The target is a Barstar family protein from Bacillales, or possibly one domain of it.

Target sequence: MKMLDGILMLQEPYIHLLVGEQESFDEIAEKNSYATNNESEVFLTVIEGNNCITPEHLMKEFAKKLKFPNYFGENWAAFDECINDLDWLDSEKYVLFIRNSDKLLLQNEEFNVFVDILNSAINEWVSGREYDSFPTPPTPFHVVLHCEKENEEKLDSILSNKNINKFEKIQI

Starting binder, an 81-residue minibinder: MSNFEKKLQAMKNAKSPEKLQKIIREQLFISRHLEQAGVSIEKIKTAEDLREIIKKMVEKADGQNRPHLEKLLRVLDEILS

Co-folded model of the target and the binder:
């Protein structure tokens, strides 16, 4: 059974929590990266949560992996702008694998800011952006989160407590 | 066709300099690069003007900006040819 067949579809859920060993998550991410490598309309990358402990480190990790242009100002407003733009990637479907998601902004009050921005970006990509000059059609944008078993309850509670998109949880 | 290519096609179809400039301002990827380079959007009257400016920016680009601007230039060349 292919647990992540829906990550290229304009279909809920758009947020997926994989609970299990990092090695299992890495295998899943690698298989999906290989399967889409020849598809120019799909952009897939892996964000390392251990590189996202502070807002500064998070912004550098995302800028590296999503190839943000060097005008990126490394603040939340600029991050919001870039994650909702992505024109430089020239893609039609986006998949973000976030390894060790429970480490992202660990013990940092700005975690809620990040989640709000990311959730809003998913909603806008999926709904499309209707501007008179250049409308953006509904676009698949999936986020695949990872945590190990001992951190499942913490991350699940955080995601359930936020007013976010529906998510699924998968034991891997 | 990518969303990026569809947006650039709208620039070719702009009926006036003012319409083109509005489209450029709405394209943050483009307008941010122009701002960083000190280029006034008011001076851009046609899609061909934009193309020539982007071409000069590619010649000066470094880091991640260069491949991004090269892609933009390549698409502009295709839609304007």
């Amino acid at each position: 059974m292919k647990m992540l067949d829906g990550i290229l579809m304009l279909q809920e859920p758009y947020i997926h929590l994989l609970v299990g060993e990092q090695e299992s998550f890495d295998e899943i991410a690698e298989k999906n990266s290989y399967a889409t490598n020849n598809e120019s309309e799909v952009f897939l990358t892996v964000i390392e949560g251990n590189n996202c402990i502070t807002p500064e480190h998070l912004m550098k990790e995302f800028a590296k992996k999503l190839k943000f242009p060097n005008y990126f100002g490394e603040n939340w407003a600029a991050f919001d702008e870039c994650i909702n733009d992505l024109d430089w990637l020239d893609s039609e479907k986006y998949v973000l694998f976030i390894r060790n998601s429970d480490k992202l902004l660990l013990q940092n009050e700005e975690f809620n800011v990040f989640v709000d921005i990311l959730n809003s970006a998913i909603n806008e990509w999926v709904s499309g952006r209707e501007y008179d000059s250049f409308p953006t059609p509904p676009t698949p944008f999936h986020v695949v989160l990872h945590c190990e078993k001992e951190n499942e309850e913490k991350l699940d509670s955080i995601l359930s407590n936020k007013n976010i998109n529906k998510f699924e949880k998968i034991q891997i | 066709m990518s969303n990026f290519e569809k947006k650039l096609q709208a620039m070719k179809n702009a009926k006036s300099p003012e319409k083109l400039q509005k489209i450029i301002r709405e394209q943050l990827f483009i307008s941010r690069h122009l701002e960083q380079a000190g280029v006034s959007i008011e001076k851009i009257k046609t899609a061909e003007d934009l193309r020539e400016i982007i071409k000069k920016m590619v010649e000066k680009a470094d880091g991640q900006n260069r491949p991004h601007l090269e892609k933009l230039l390549r698409v502009l060349d295709e839609i304007l040819s």

Every structure and every binding outcome here is a computed prediction, and none has been measured in the laboratory.

## Variant 1: K6G

Carrying K6G, the binder is predicted to interact with the target more weakly than the baseline, which for now is the starting design. The binder's Lys6, in helix 1, has no steady partner, and glycine only grazes the target's Phe134, so the contacts explain little. Glycine may loosen the helix, or the lost positive charge may matter near an acidic surface. We keep lysine.

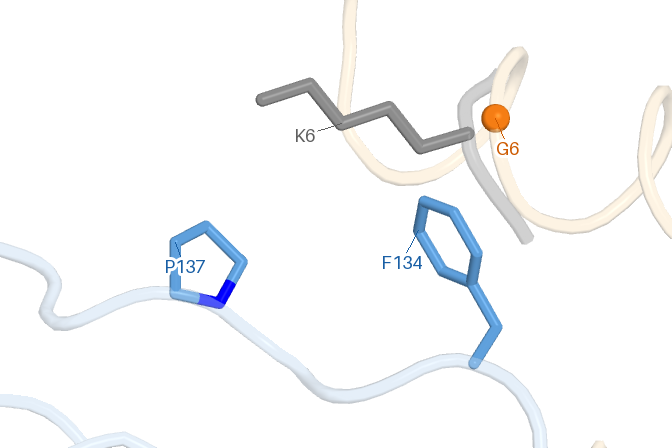
K6G near target Phe134 and Pro137, with the old side chain in gray, the new one in orange and target residues in blue. Each close-up shows one of several predicted models, with close polar atoms joined by dashes; some don't hold up in repeat predictions, and the text doesn't count them.

## Variant 2: R32L

The prediction for R32L is strongly unfavorable. In helix 3 of the binder, Arg32 does two jobs: it lies against the target's Tyr71 and forms a salt bridge with the target's Glu81. With leucine, the complex can no longer be modelled with confidence. A short, uncharged branch presumably cannot replace a side chain that reaches along an aromatic ring to a carboxylate. The baseline stands.

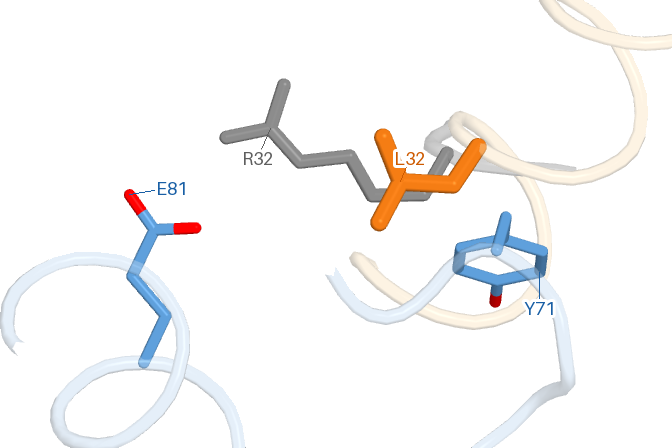
R32L with target Tyr71 and Glu81.

## Variant 3: K7L

K7L is predicted to be roughly affinity-neutral. The binder's Lys7, in helix 1, pairs with the target's Asp87 and rests against its Phe134. Leucine gives up the salt bridge but keeps the ring contact. Nearby, binder Phe4 gains a backbone hydrogen bond to target Asp90, binder Glu5 no longer sits close to that like charge, and binder Asn3 leaves target Pro137.

So the salt bridge appears dispensable here, perhaps because leucine fills the space and these shifts compensate. With no clear gain, lysine stays.

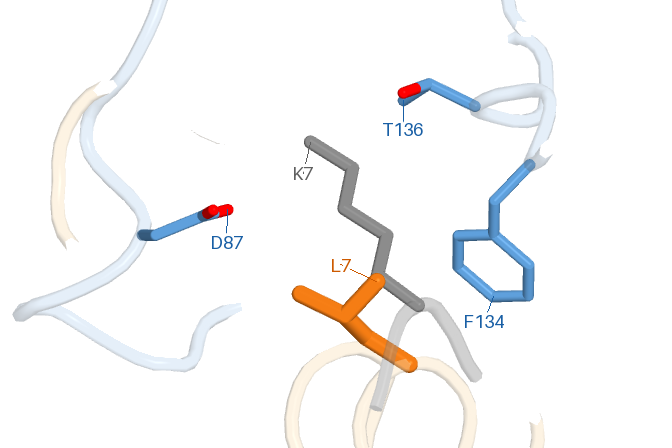
K7L with target Asp87, Phe134 and Thr136.

## Variant 4: H68V

With H68V, the modelled interaction is weaker than the baseline's. His68, in the binder's helix 5, hydrogen-bonds to the backbone of target Lys67 and sits against target Pro69 and Trp88. Valine retains only the tryptophan contact. Elsewhere, binder Arg32 settles against target Glu81, while binder Phe4 loses touch with target Asp90. Histidine's combination of a flat ring and a polar nitrogen probably suits this spot better than a small hydrocarbon, and we keep it.

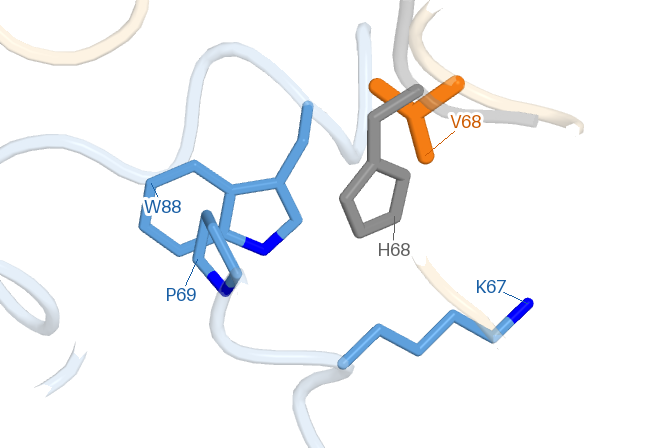
H68V with target Lys67, Pro69 and Trp88.

## Variant 5: F29I

F29I comes out as highly unfavorable for predicted binding. The binder's Phe29, in helix 3, nestles among the target's Pro69, Asp87 and Trp88, and makes a backbone hydrogen bond with target Asp85. The isoleucine variant has no reliable placement on the target. Both residues are hydrophobic, so the likely issue is shape: a branched chain cannot offer proline and tryptophan the broad face of a ring. Phenylalanine remains.

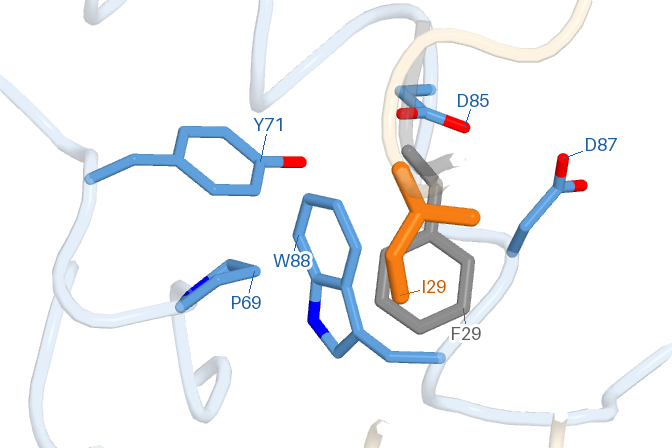
F29I with target Pro69, Tyr71, Asp85, Asp87 and Trp88.

## Variant 6: K6Y

In the computed complex, K6Y is an affinity-reducing change. Where the binder's Lys6 has no consistent contact, tyrosine merely brushes target Pro135, and binder Arg32 picks up packing against target Glu81. Again the contacts do not account for the loss. Notice that glycine and tyrosine both remove a positive charge and both favor helices less than lysine does; either could be the cause. The baseline is unchanged.

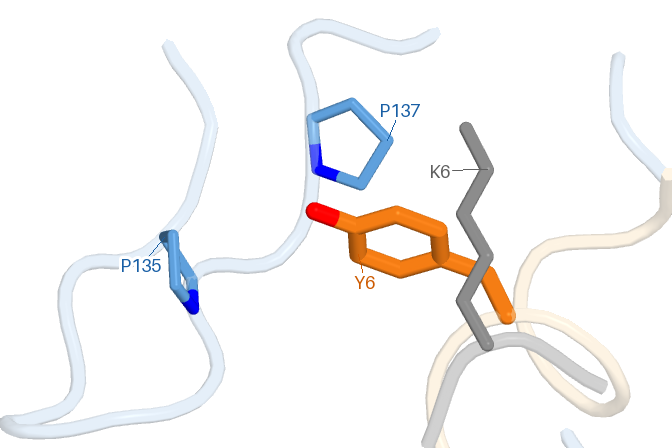
K6Y near target Pro135 and Pro137.

## Variant 7: Q27M

The binder carrying Q27M is expected to engage the target far more weakly than the baseline. Gln27 lies in the binder's loop between helices 2 and 3 and only skims target Asp87, yet methionine leaves the binding arrangement uncertain. Such a faint contact cannot explain so large an effect. Glutamine, which we retain, may help the loop position the helices on either side.

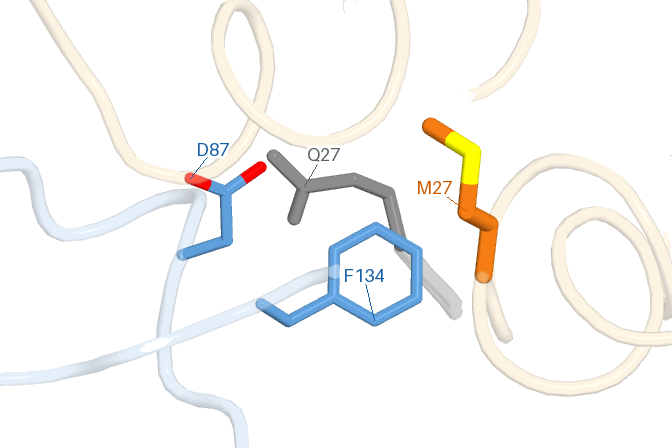
Q27M near target Asp87 and Phe134.

## Variant 8: S2Y

For S2Y, the computed effect on binding is very unfavorable. Ser2, just ahead of the binder's helix 1, tucks against target Asp90 and hydrogen-bonds to it, and also makes a backbone hydrogen bond with target Glu92. No dependable complex emerges with tyrosine. It has a hydroxyl too, but at the end of a large ring that may not fit so close to this acidic loop. Serine stays.

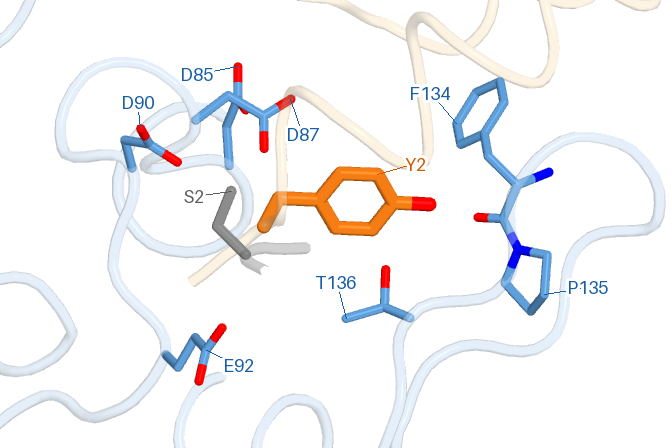
S2Y, with the variant laid onto the earlier design's pose, near target Asp87, Asp90, Glu92 and Phe134.

## Variant 9: Q27P

Q27P is predicted to reduce affinity. The light touch of binder Gln27 on target Asp87 gives way to proline resting against target Tyr131, but the binder now sits in a different pose, so we cannot read this as a simple exchange of contacts. Proline restricts the backbone and might reshape the loop. Neither nonpolar replacement does as well as glutamine, and the baseline holds.

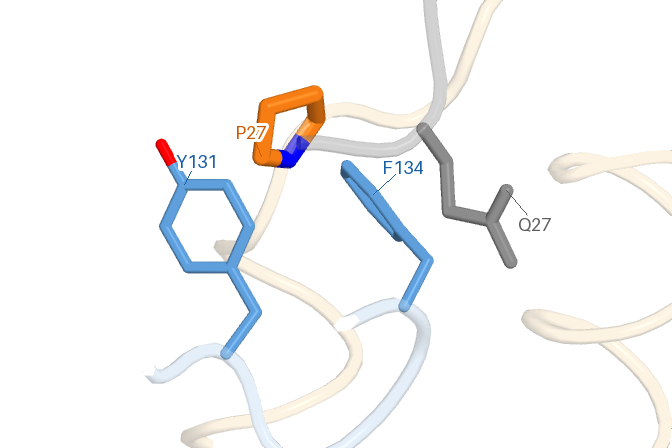
Q27P, with the old binder laid onto the new pose, near target Tyr131 and Phe134.

## Variant 10: H33A

Carrying H33A, the binder forms a much weaker predicted interaction than the baseline. His33, in the binder's helix 3, leans on the target's Tyr71. Once it is trimmed to alanine, the binder cannot be placed with confidence. Alanine is comfortable in helices, so the likelier problem is that a methyl group leaves the tyrosine uncovered. We do not take this mutation forward.

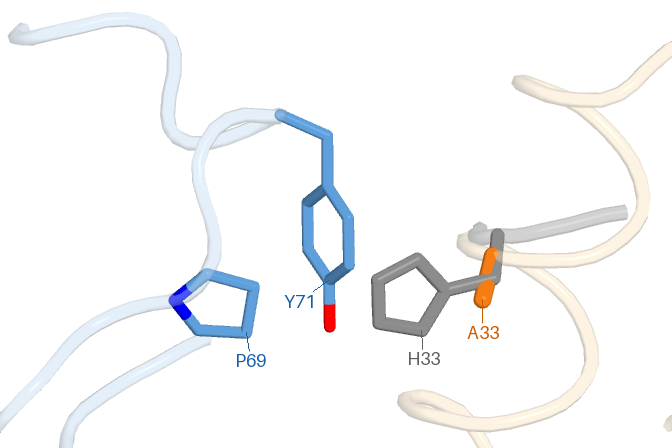
H33A with target Pro69 and Tyr71.

## Variant 11: R32K

R32K is modelled as unfavorable. Lysine at binder position 32 preserves arginine's packing against target Tyr71 and its salt bridge to target Glu81, although binder Gln64 loses a hydrogen bond to the backbone of target Phe68. The cost is smaller than with leucine, suggesting that length and charge supply part of what is needed. Arginine's flat guanidinium group may suit the ring and carboxylate better still, and it stays.

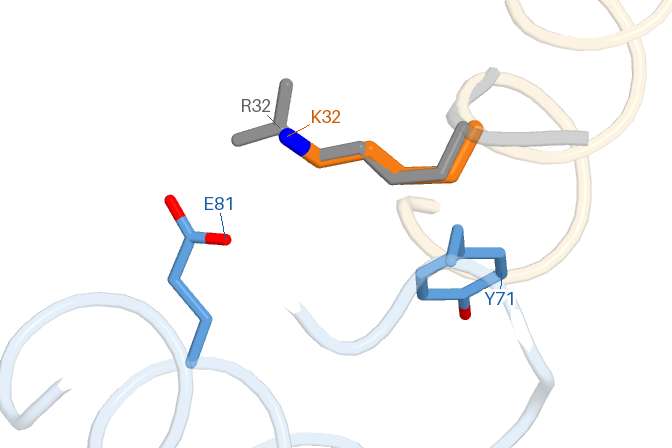
R32K with target Tyr71 and Glu81.

## Variant 12: K7A

K7A is a sharply affinity-reducing change in the prediction. Binder Lys7 reaches both Asp87 and Phe134 on the target, whereas the alanine variant yields no trustworthy pose. Recall that leucine also lacks the charge and is tolerated. That points to side-chain bulk against the phenylalanine as the thing alanine is missing. The starting design remains the baseline.

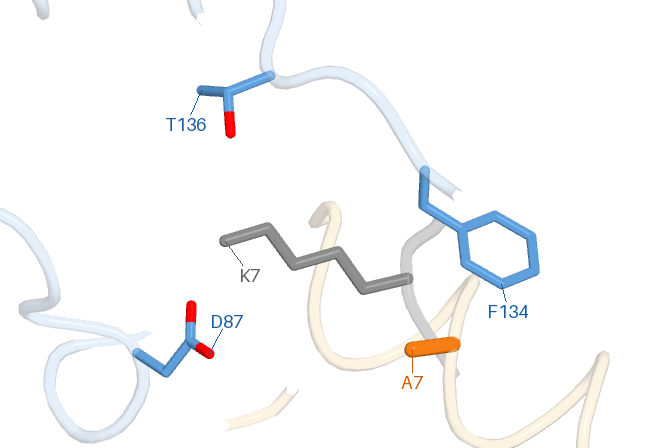
K7A with target Asp87, Phe134 and Thr136.

## Variant 13: Q36Y

With Q36Y, the binder's computed interaction with the target is stronger than the baseline's. Gln36, in the binder's helix 3, hydrogen-bonds to target Asn70 and touches target Tyr71. Tyrosine drops that hydrogen bond and lies against both residues, while binder Gln64 loses its bond to the backbone of target Phe68. The broad ring seems to be worth more here than those polar links. This variant becomes the baseline.

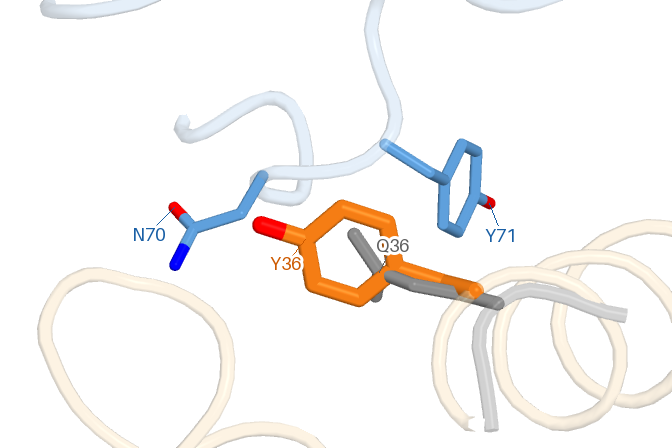
Q36Y with target Asn70 and Tyr71.

## Variant 14: Q64I

Added to Q36Y, Q64I is favorable for predicted binding. In this baseline, Gln64 of the binder's helix 5 simply rests against target Lys67. Isoleucine keeps that contact and adds target Pro69, a natural partner for a hydrocarbon side chain. Elsewhere, binder Lys22 trades a salt bridge with target Asp132 for a hydrogen bond to target Ser133, and binder Glu26 gains packing against that serine.

Since glutamine's backbone-directed hydrogen bond is already gone, the nonpolar replacement plausibly gives up little. The baseline is now Q36Y+Q64I.

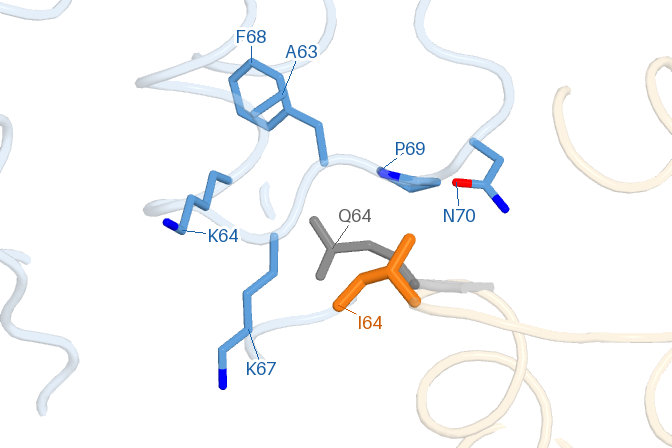
Q64I with the target stretch that includes Lys67, Phe68, Pro69 and Asn70.

## Variant 15: H33M

For the modelled complex, H33M is an affinity-enhancing change. Binder His33 contacts only target Tyr71, while methionine reaches target Pro69 as well. The gain comes even though binder Lys22 and Glu26 each lose a hydrogen bond to target Ser133. Taken with the alanine result, this suggests that the position needs enough side chain to cover the surface, and that a flexible, nonpolar one does it well. We carry Q36Y+Q64I+H33M forward.

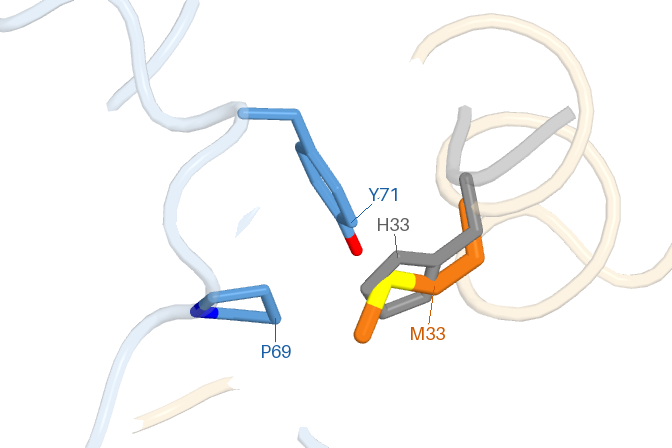
H33M with target Pro69 and Tyr71.

## Variant 16: K7A

Carrying K7A on this newer background, the binder is predicted to interact far more weakly than the baseline. This time we have a pose to inspect: alanine still touches target Phe134, but lysine's salt bridge to target Asp87 is gone. Binder Asn3 gains contact with target Thr136, and binder Ile64 shifts from target Lys67 to Asn70.

Merely touching the phenylalanine is apparently not enough. Leucine's tolerance, though seen on the starting background, suggests that alanine suffers from offering neither bulk nor charge. Lys7 stays.

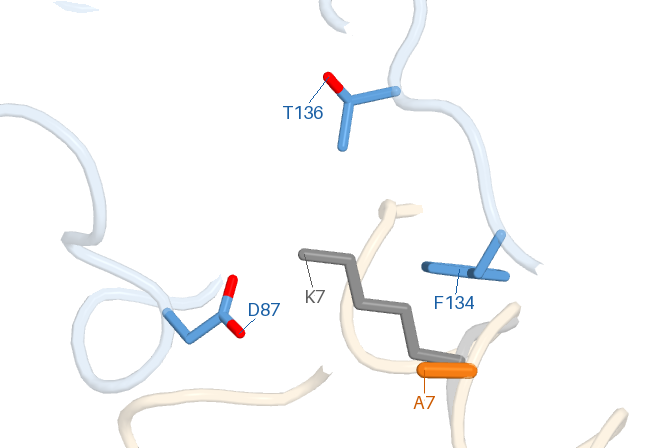
K7A with target Asp87, Phe134 and Thr136.

## The resulting design

The best design overall is H33M+Q36Y+Q64I. Its interface is modelled with confidence, and it is predicted to bind far better than the start.

Final sequence: MSNFEKKLQAMKNAKSPEKLQKIIREQLFISRMLEYAGVSIEKIKTAEDLREIIKKMVEKADGINRPHLEKLLRVLDEILS

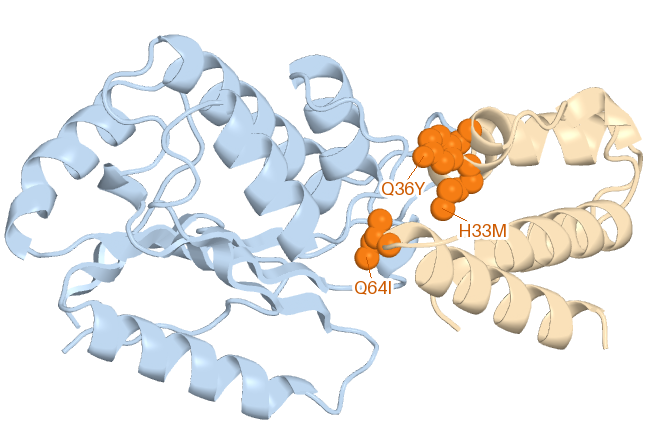
The whole final complex, with the target in pale blue, the binder in pale orange and the side chains that differ from the start as orange spheres.

## What this target wants

The predictions favor generous coverage of the target's loop from Lys67 to Tyr71. On the binder, that means a long nonpolar side chain such as methionine at 33, an aromatic ring at 36 and a branched hydrocarbon at 64.

Around these, they favor keeping binder Phe29 against target Pro69 and Trp88, binder Arg32 spanning target Tyr71 and Glu81, and binder His68 for both packing and a hydrogen bond to the target's backbone. Binder position 7 appears to need a substantial side chain against target Phe134, either lysine or leucine, and position 2 does better with small, polar serine than with tyrosine beside target Asp90.

The changes to avoid, by these predictions, are shrinking binder positions 7 or 33 to alanine and putting branched hydrocarbons at 29, 32 or 68. Even lysine falls short of arginine at 32. Finally, sparse contact does not make a position free to change: binder Lys6 and Gln27 hardly meet the target in the starting design, yet every replacement tried there lowers predicted binding.